# A nanobody against the anti-sigma F factor antagonist

The surface this nanobody covers on the anti-sigma F factor antagonist of Bacillota combines helices and loops. An aspartate and neighbouring serines form a polar patch, with a hydrophobic border of phenylalanine, leucine and isoleucine side chains.

Target sequence: MEIDLKVIRNTLVVKISGELDLLVAEKLRREIDSKIQSQQVKNLVLNLEKVSFIDSSGLGVIIGRYKRMNAENGRMYIVGASPAVEKILIFSGINKLVPLYRSEQDIINI

Starting nanobody: QVQLVESGGGLVQAGGSLRLSCAASGFTISDYDMHWYRQAPGKEREWVAAIIWIGGRPHYADSVKGRFTISRDNAKNTVYLQMNSLKPEDTAVYYCNVQRLIGYGDVEHYWGQGTQVTVSS

Modelled complex:
Amino acid sequence: MEIDLKVIRNTLVVKISGELDLLVAEKLRREIDSKIQSQQVKNLVLNLEKVSFIDSSGLGVIIGRYKRMNAENGRMYIVGASPAVEKILIFSGINKLVPLYRSEQDIINI
Amino acid sequence: QVQLVESGGGLVQAGGSLRLSCAASGFTISDYDMHWYRQAPGKEREWVAAIIWIGGRPHYADSVKGRFTISRDNAKNTVYLQMNSLKPEDTAVYYCNVQRLIGYGDVEHYWGQGTQVTVSS
């Protein structure tokens, strides 16, 4: 269970490994919000390539961070979701709020 | 009132089996993600197993894969954890947890009180 955060210019890239469950979601929320408060973050990228599954708590964090970025006139992106995770994101409606890409390099206008 | 009540814990010899139950009242489990967590003395709580409401496929931590089986019985509003080939390292308080996304990013959470599992060598 690992979270890696990296800020490059105005983009915060967050890479998550393992299960995006309740415990990881709480840590993820705190760490992302800390970076947003301390830096000028205009783009938030969640890299899910090493995420094995995501539950309701993980979805809640994604939606909550989307709302925060949107309220601050920033943008949010998701990259690298496996087919199983992507199905969950689509069924939950997250794909209607946050664009999904295969990789960080595929993101348009970042 | 919403409750989760775990039962089935106890003392068992290494190599033995136990079946934990988590009975829910005040809500219907079929719409929820169902989890088992555990906490050993002096350690942080760790995830053990889950059934996600979408798809229903069970997921397991590597440390229990092949030995533990999570299941649910919607008619009894109950989640189970069948624990086989128990090891002393499985000694912990086991907690049932349920979650549901309810809108605008809010998540409804409930925890049980926990049931003790002790595996003697």
């Amino acid at each position: 269970m690992e979270i890696d955060l990296k800020v490059i210019r105005n983009t915060l890239v967050v890479k998550i490994s393992g299960e995006l469950d309740l415990l990881v979601a709480e840590k993820l929320r705190r760490e992302i919000d800390s970076k947003i408060q301390s830096q000028q973050v205009k783009n938030l990228v969640l890299n899910l390539e090493k995420v094995s599954f995501i539950d309701s708590s993980g979805l809640g964090v994604i939606i909550g961070r989307y709302k925060r970025m949107n309220a601050e006139n920033g943008r949010m992106y998701i990259v690298g979701a496996s087919p199983a995770v992507e199905k969950i994101l689509i069924f939950s409606g997250i794909n209607k709020l946050v664009p999904l890409y295969r990789s960080e390099q595929d993101i348009i206008n970042i | 009132q919403v409750q989760l009540v775990e039962s089935g814990g106890g003392l068992v010899q290494a190599g033995g089996s136990l079946r934990l139950s988590c009975a829910a009242s005040g809500f219907t489990i079929s719409d929820y993600d169902m989890h088992w967590y555990r906490q050993a003395p002096g350690k942080e709580r760790e995830w053990v197993a889950a059934i996600i409401w979408i798809g229903g496929r069970p997921h397991y931590a590597d440390s229990v894969k092949g030995r533990f089986t999570i299941s649910r019985d919607n008619a009894k509003n109950t989640v189970y954890l069948q624990m086989n080939s128990l090891k002393p390292e499985d000694t912990a308080v086991y907690y049932c947890n349920v979650q549901r996304l309810i809108g605008y990013g809010d998540v409804e959470h409930y925890w049980g009180q926990g049931t003790q599992v002790t595996v003697s060598s």

Every structure and outcome here is computed, and none comes from an experiment. Each round mutates the current lead, the best design so far. Numbering is sequential along each chain rather than following an antibody scheme, and residues belong to the binder unless marked as the target's.

## The CDRs around target F53 and the polar patch

Q: Round 1 makes I52->D and Q99->M. In CDR2, I52 rests against target F53 and D55, while Q99 in CDR3 hydrogen-bonds to target D55 and S57. What does this do to the interaction?

A: It is predicted to loosen greatly, with no reliable pose. An acid beside target D55 may be repelled, and methionine cannot replace glutamine's hydrogen bonds.

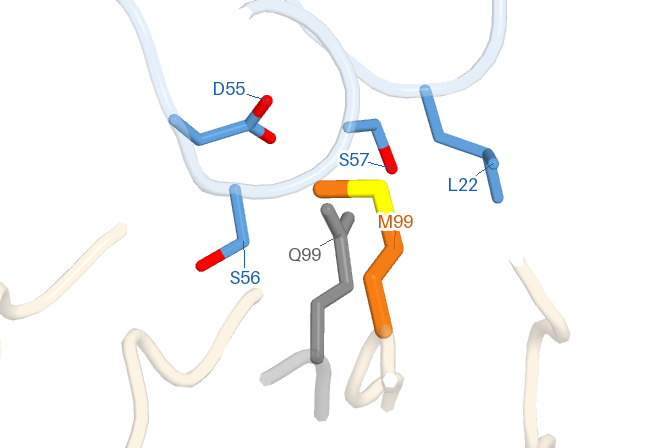
Q99->M laid onto the earlier pose, with the old side chain gray, the new one orange and target L22, D55, S56 and S57 blue. The close-ups each come from a single predicted structure, whose polar contacts are dashed; only those that persist from model to model count as bonds in the text.

Q: Round 2 introduces A50->F and N97->D. A50 lies against target F53, and N97 grazes target L22. Does binding go down?

A: Yes, predicted binding drops sharply, and the binder cannot be placed with confidence. Phenylalanine may crowd target F53, or the added charge may suit this partly acidic surface poorly.

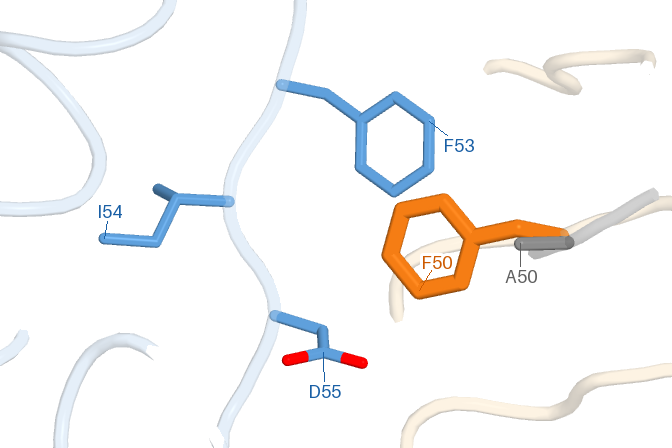
A50->F beside target F53, I54 and D55.

Q: L101 contacts target L59 and I63, and its backbone hydrogen-bonds to target S56. V107 touches target S56 and S57. What happens in round 3, with L101->F and V107->H?

A: Modelled binding deteriorates greatly, leaving no dependable pose. The rings may be too bulky for CDR3 to settle against the helix.

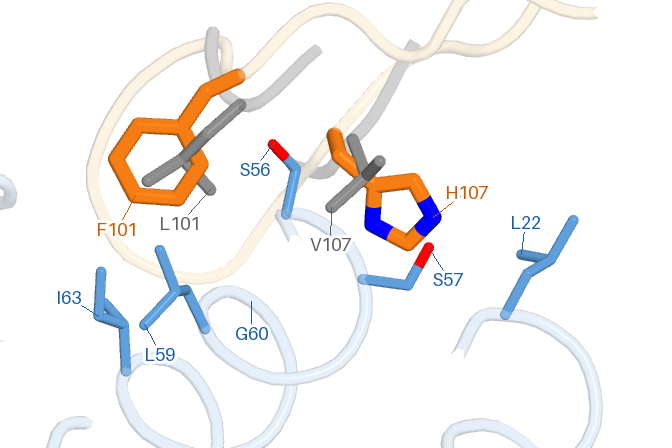
L101->F and V107->H with target S56, S57, L59 and I63.

Q: Round 4 makes D33->Q and I52->L. D33 in CDR1 hydrogen-bonds to the side chain and backbone of target S56, near the like charge of target D55. I52 touches target F53 and D55. How does the interaction respond?

A: It loosens severely in the prediction, and no clear pose emerges. Disturbed hydrogen bonds may outweigh any relief from repulsion, though leucine's different branching could also matter.

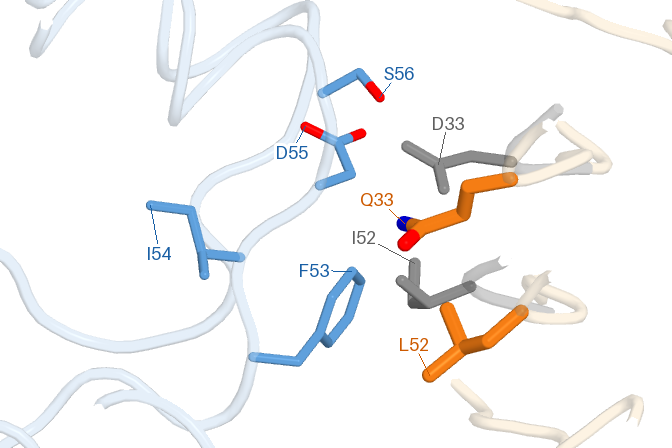
D33->Q and I52->L laid onto the earlier pose, with target F53, D55 and S56.

Q: R100 only brushes target S56, and the Y104 backbone hydrogen-bonds to target K67. Does binding go down with R100->Y and Y104->K in round 5?

A: Yes, computed binding falls steeply. There are no trustworthy contacts to explain why, but a lysine near target K67 might be repelled.

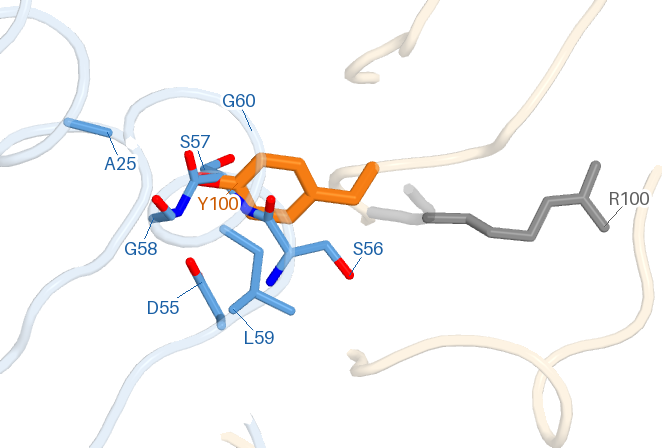
R100->Y laid onto the earlier pose, near target D55, S56 and S57.

Q: R57 has no lasting target contact, while Q99 hydrogen-bonds to target D55 and S57. What happens when the binder carries R57->S and Q99->N in round 6?

A: Predicted binding improves, and both mutations enter the current lead. N99 keeps the hydrogen bonds and Y104 now leans on target K67, although L101's hydrogen bond and V107's contact with target S56 disappear. The shorter amide may fit better, but its effect cannot be separated from that of R57->S.

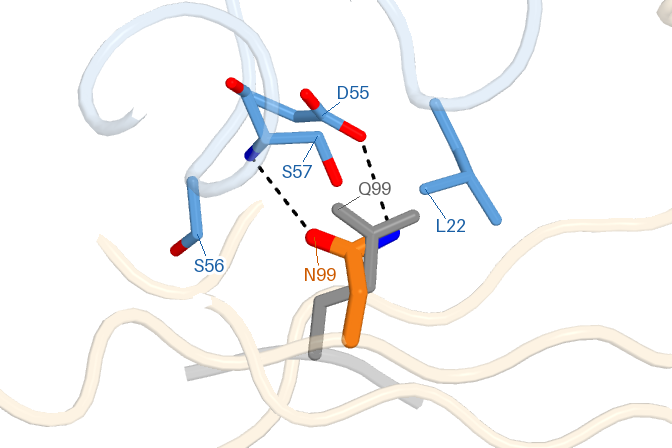
Q99->N with target D55, S56 and S57.

Q: Round 7 makes N97->H and V107->T. N97 skims target L22, and V107 sits against target S57. What does this do to the interaction?

A: It is predicted to loosen. H97 gains fuller contact with target L22, but T107 only grazes target S56 and S57, and Y104 stops packing against target K67. The lost packing may outweigh the gain.

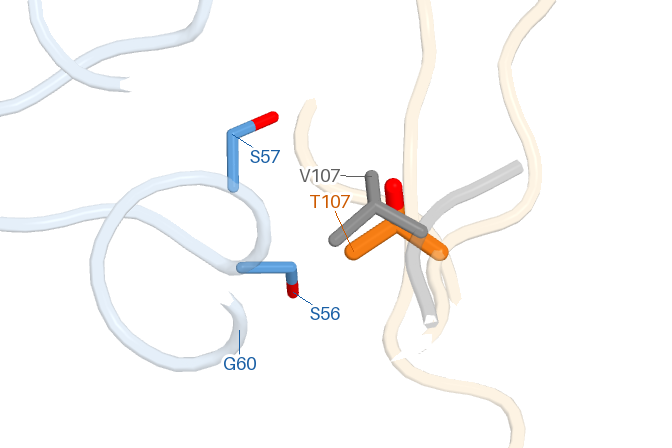
V107->T with target S56, S57 and G60.

Q: Round 8 introduces I52->V and N99->R. I52 contacts target F53 and D55, and N99 hydrogen-bonds to target D55 and S57. Does binding go down?

A: Yes, modelled binding drops heavily, without a convincing pose. Arginine complements the charge of target D55 but may be too long, while valine offers less packing surface.

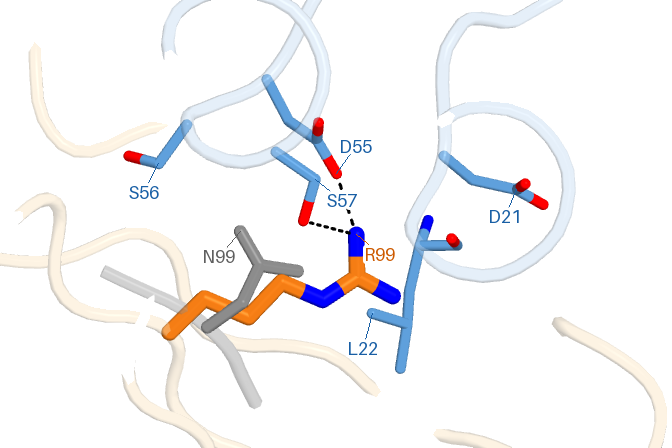
N99->R with target D21, D55 and S57.

Q: D33 hydrogen-bonds to target S56 and touches target D55, while binder I54 meets target I88 and F91. What happens with D33->K and I54->L in round 9?

A: Binding is expected to deteriorate greatly, and the pose is uncertain. Lysine cannot accept hydrogen bonds as aspartate does, and leucine may fit the hydrophobic patch differently.

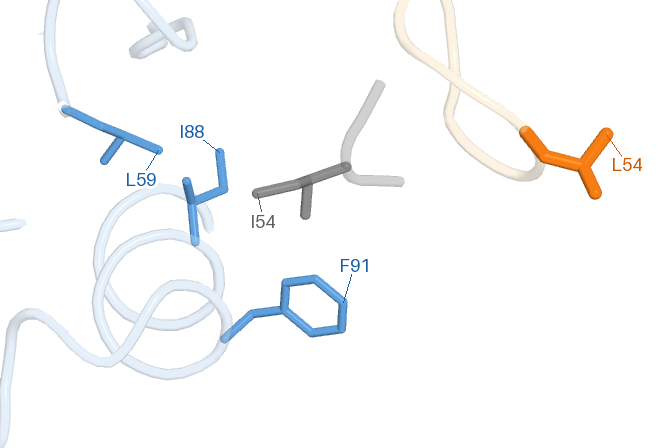
I54->L laid onto the earlier pose, with target L59, I88 and F91.

Q: Round 10 pairs D33->R with H59->K. D33 hydrogen-bonds to target S56 beside target D55, and H59 lies against target F53. How does the interaction respond?

A: The computed interaction loosens sharply, with no reliable placement. Losing the acceptor at position 33, the ring at position 59, or both could be responsible.

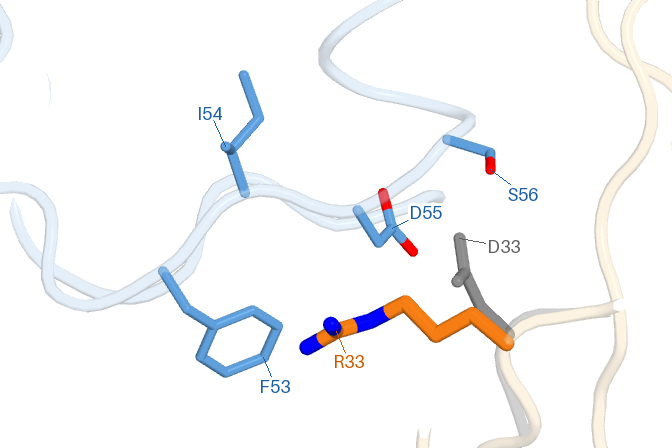
D33->R laid onto the earlier pose, with target F53, D55 and S56.

## The edges at target K67 and L22

Q: Round 11 introduces M34->L and Y104->G. M34 makes no consistent target contact. Y104 leans on target K67 and hydrogen-bonds to it through its own backbone. Does binding go down?

A: No, predicted binding goes up, and both mutations are carried forward. G104 retains the backbone bond, while N99 loses its bond to the side chain of target S57. The tyrosine ring seems dispensable, but the contacts do not explain the gain.

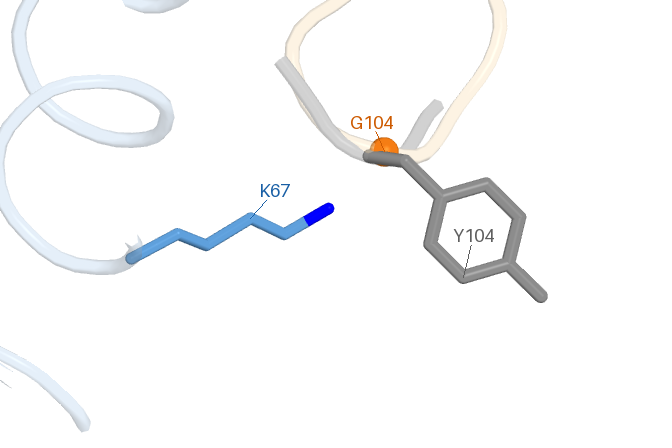
Y104->G beside target K67.

Q: P58 has no stable target contact, and H109 rests on target L22. What happens with P58->T and H109->A in round 12?

A: Modelled binding improves, and both mutations join the current lead. A109 still reaches target L22, and T58 gains no steady contact. A methyl group appears sufficient against this leucine, though either mutation could supply the benefit.

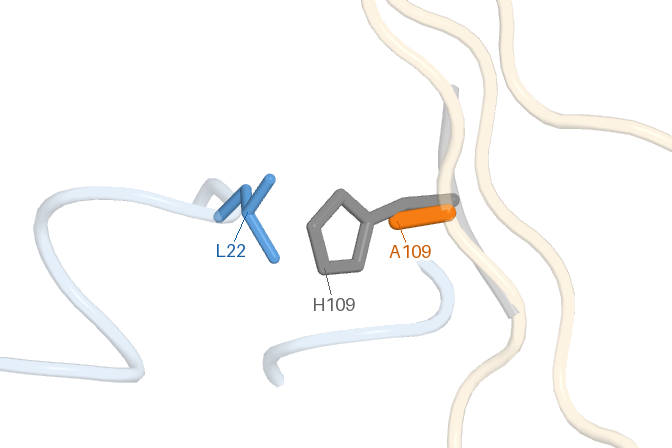
H109->A beside target L22.

Q: Round 13 makes D33->Y and A109->F. D33 hydrogen-bonds to target S56, and A109 touches target L22. What does this do to the interaction?

A: It is predicted to loosen greatly. Y33 lies against target D55 and S56 without hydrogen bonds, while F109 still meets target L22. N99 and the R100 backbone gain bonds to target S56, but N99 loses the backbone of target S57 and I52 leaves target D55. Added bulk may distort the polar network.

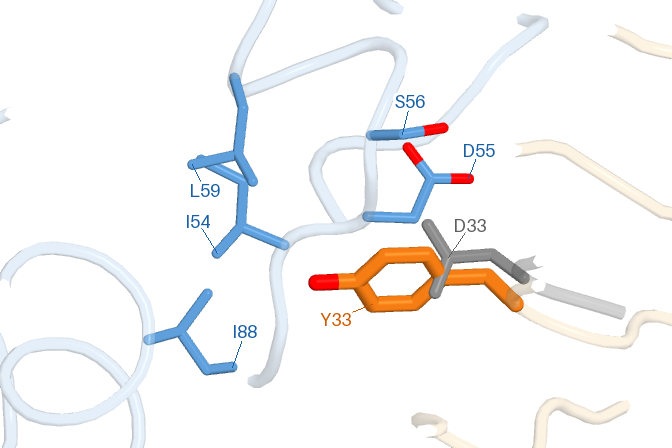
D33->Y with target D55, S56, L59 and I88.

## The helix beyond target D55 and its neighbours

Q: N99 hydrogen-bonds to target D55 and the backbone of target S57, a residue V107 also touches. Does binding go down with N99->H and V107->Y in round 14?

A: Yes, computed binding drops sharply. H99 keeps the bond to target D55 but only packs against target S56 and S57. Y107 adds contact with target L22 and a hydrogen bond to target E26, while A50 loses target F53. The rings may gain their contacts by displacing more useful ones.

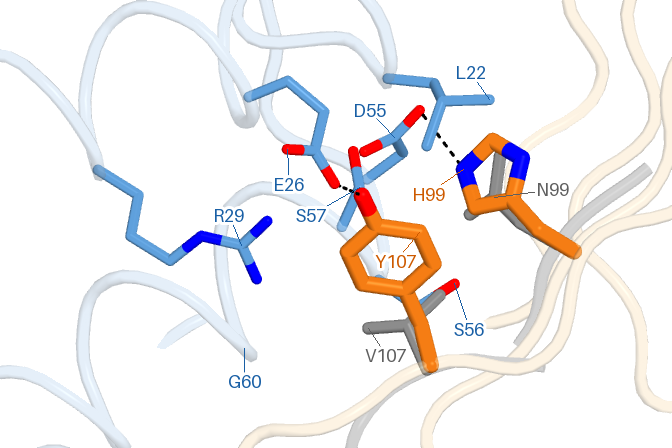
N99->H and V107->Y with target L22, E26, D55 and S57.

Q: H35 hydrogen-bonds to target D55 and, like A50, contacts target F53. What happens with H35->R and A50->F in round 15?

A: Predicted binding deteriorates severely, and no credible pose remains. Larger side chains may overfill the space around target F53.

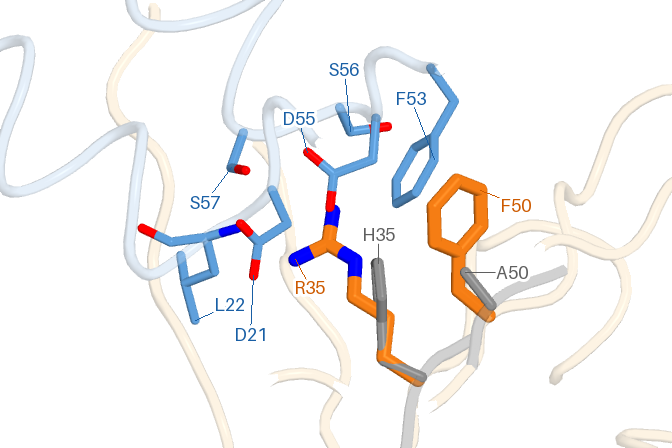
H35->R and A50->F laid onto the earlier pose, with target D21, F53 and D55.

Q: Round 16 makes I54->K and L101->F. Binder I54 contacts target I88 and F91, and L101 contacts target S56, L59 and I63. How does the interaction respond?

A: It loosens greatly in the prediction. K54 keeps target F91 but loses target I88, and F101 trades target L59 for target G60. Both changes plausibly weaken hydrophobic packing.

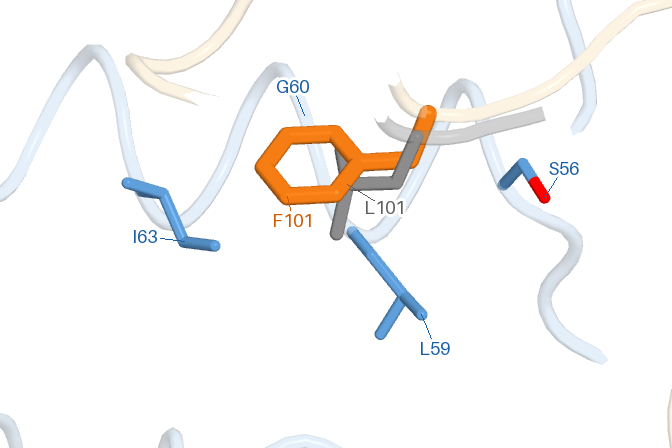
L101->F with target S56, L59, G60 and I63.

Q: Round 17 introduces A50->V and L101->T. A50 touches target F53, and L101 spans target S56, L59 and I63. Does binding go down?

A: Yes, modelled binding falls steeply. V50 still meets target F53, but T101 merely brushes target S56 and G60. Threonine seems too short and polar to replace leucine, though valine may also contribute.

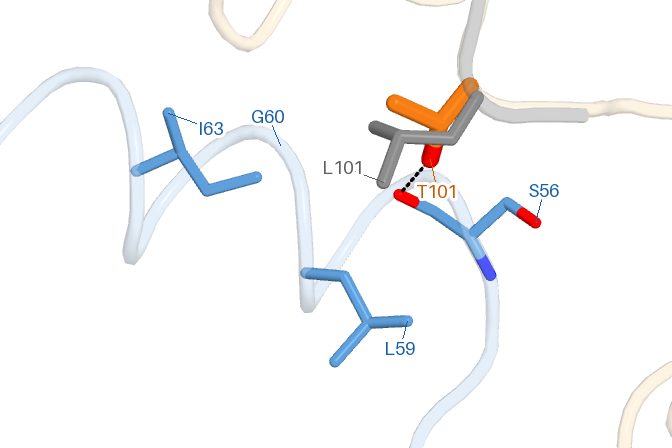
L101->T with target S56, L59, G60 and I63.

Q: W53 rests on target F91, and the G104 backbone hydrogen-bonds to target K67. What happens with W53->S and G104->N in round 18?

A: Predicted binding stays about level, so the current lead is unchanged. Binder S53 has no steady contact, while N104 keeps the backbone bond and adds a side-chain bond to target K67. The effects may cancel, or both may be small.

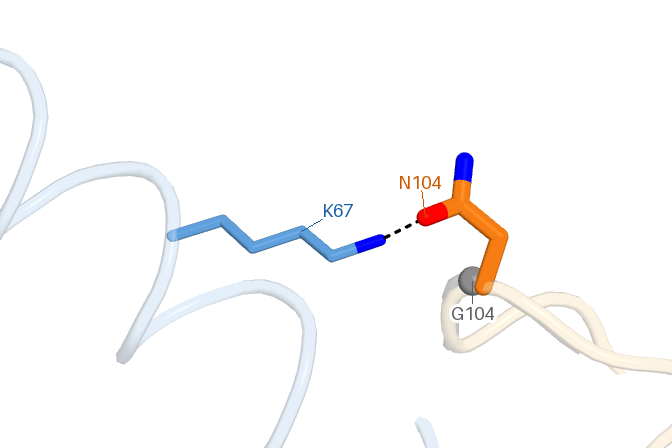
G104->N beside target K67.

## The whole interface

The best design comes from round 12 and carries M34->L, R57->S, P58->T, Q99->N, Y104->G and H109->A. It is predicted to bind far better than the start, with a confidently modelled interface.

Final nanobody: QVQLVESGGGLVQAGGSLRLSCAASGFTISDYDLHWYRQAPGKEREWVAAIIWIGGSTHYADSVKGRFTISRDNAKNTVYLQMNSLKPEDTAVYYCNVNRLIGGGDVEAYWGQGTQVTVSS

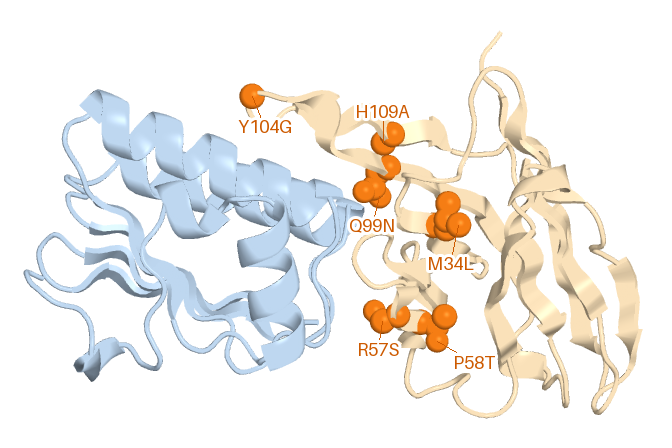
The final complex, with the target pale blue, the binder pale orange and side chains that differ from the start as orange spheres.

At the polar patch, the predictions favor compact hydrogen-bonding side chains: D33 for target S56, H35 for target D55, and N99 for target D55 and the backbone of target S57.

Around it, they favor closely fitted packing. W47, A50, I52 and H59 surround target F53, binder I54 meets target I88 and F91, L101 covers target L59 and I63, and V107 rests on target S57. A small A109 and the untested framework aromatics Y37 and W111 cover the stretch from target D21 to L23. Position 104 appears to need only its backbone to hold target K67.

The predictions argue against replacing D33, even with a positive charge, and against adding bulk at positions 50, 99 and 107 or exchanging the aliphatic side chains at 52, 54 and 101. Because mutations come in pairs throughout, each of these preferences remains an inference.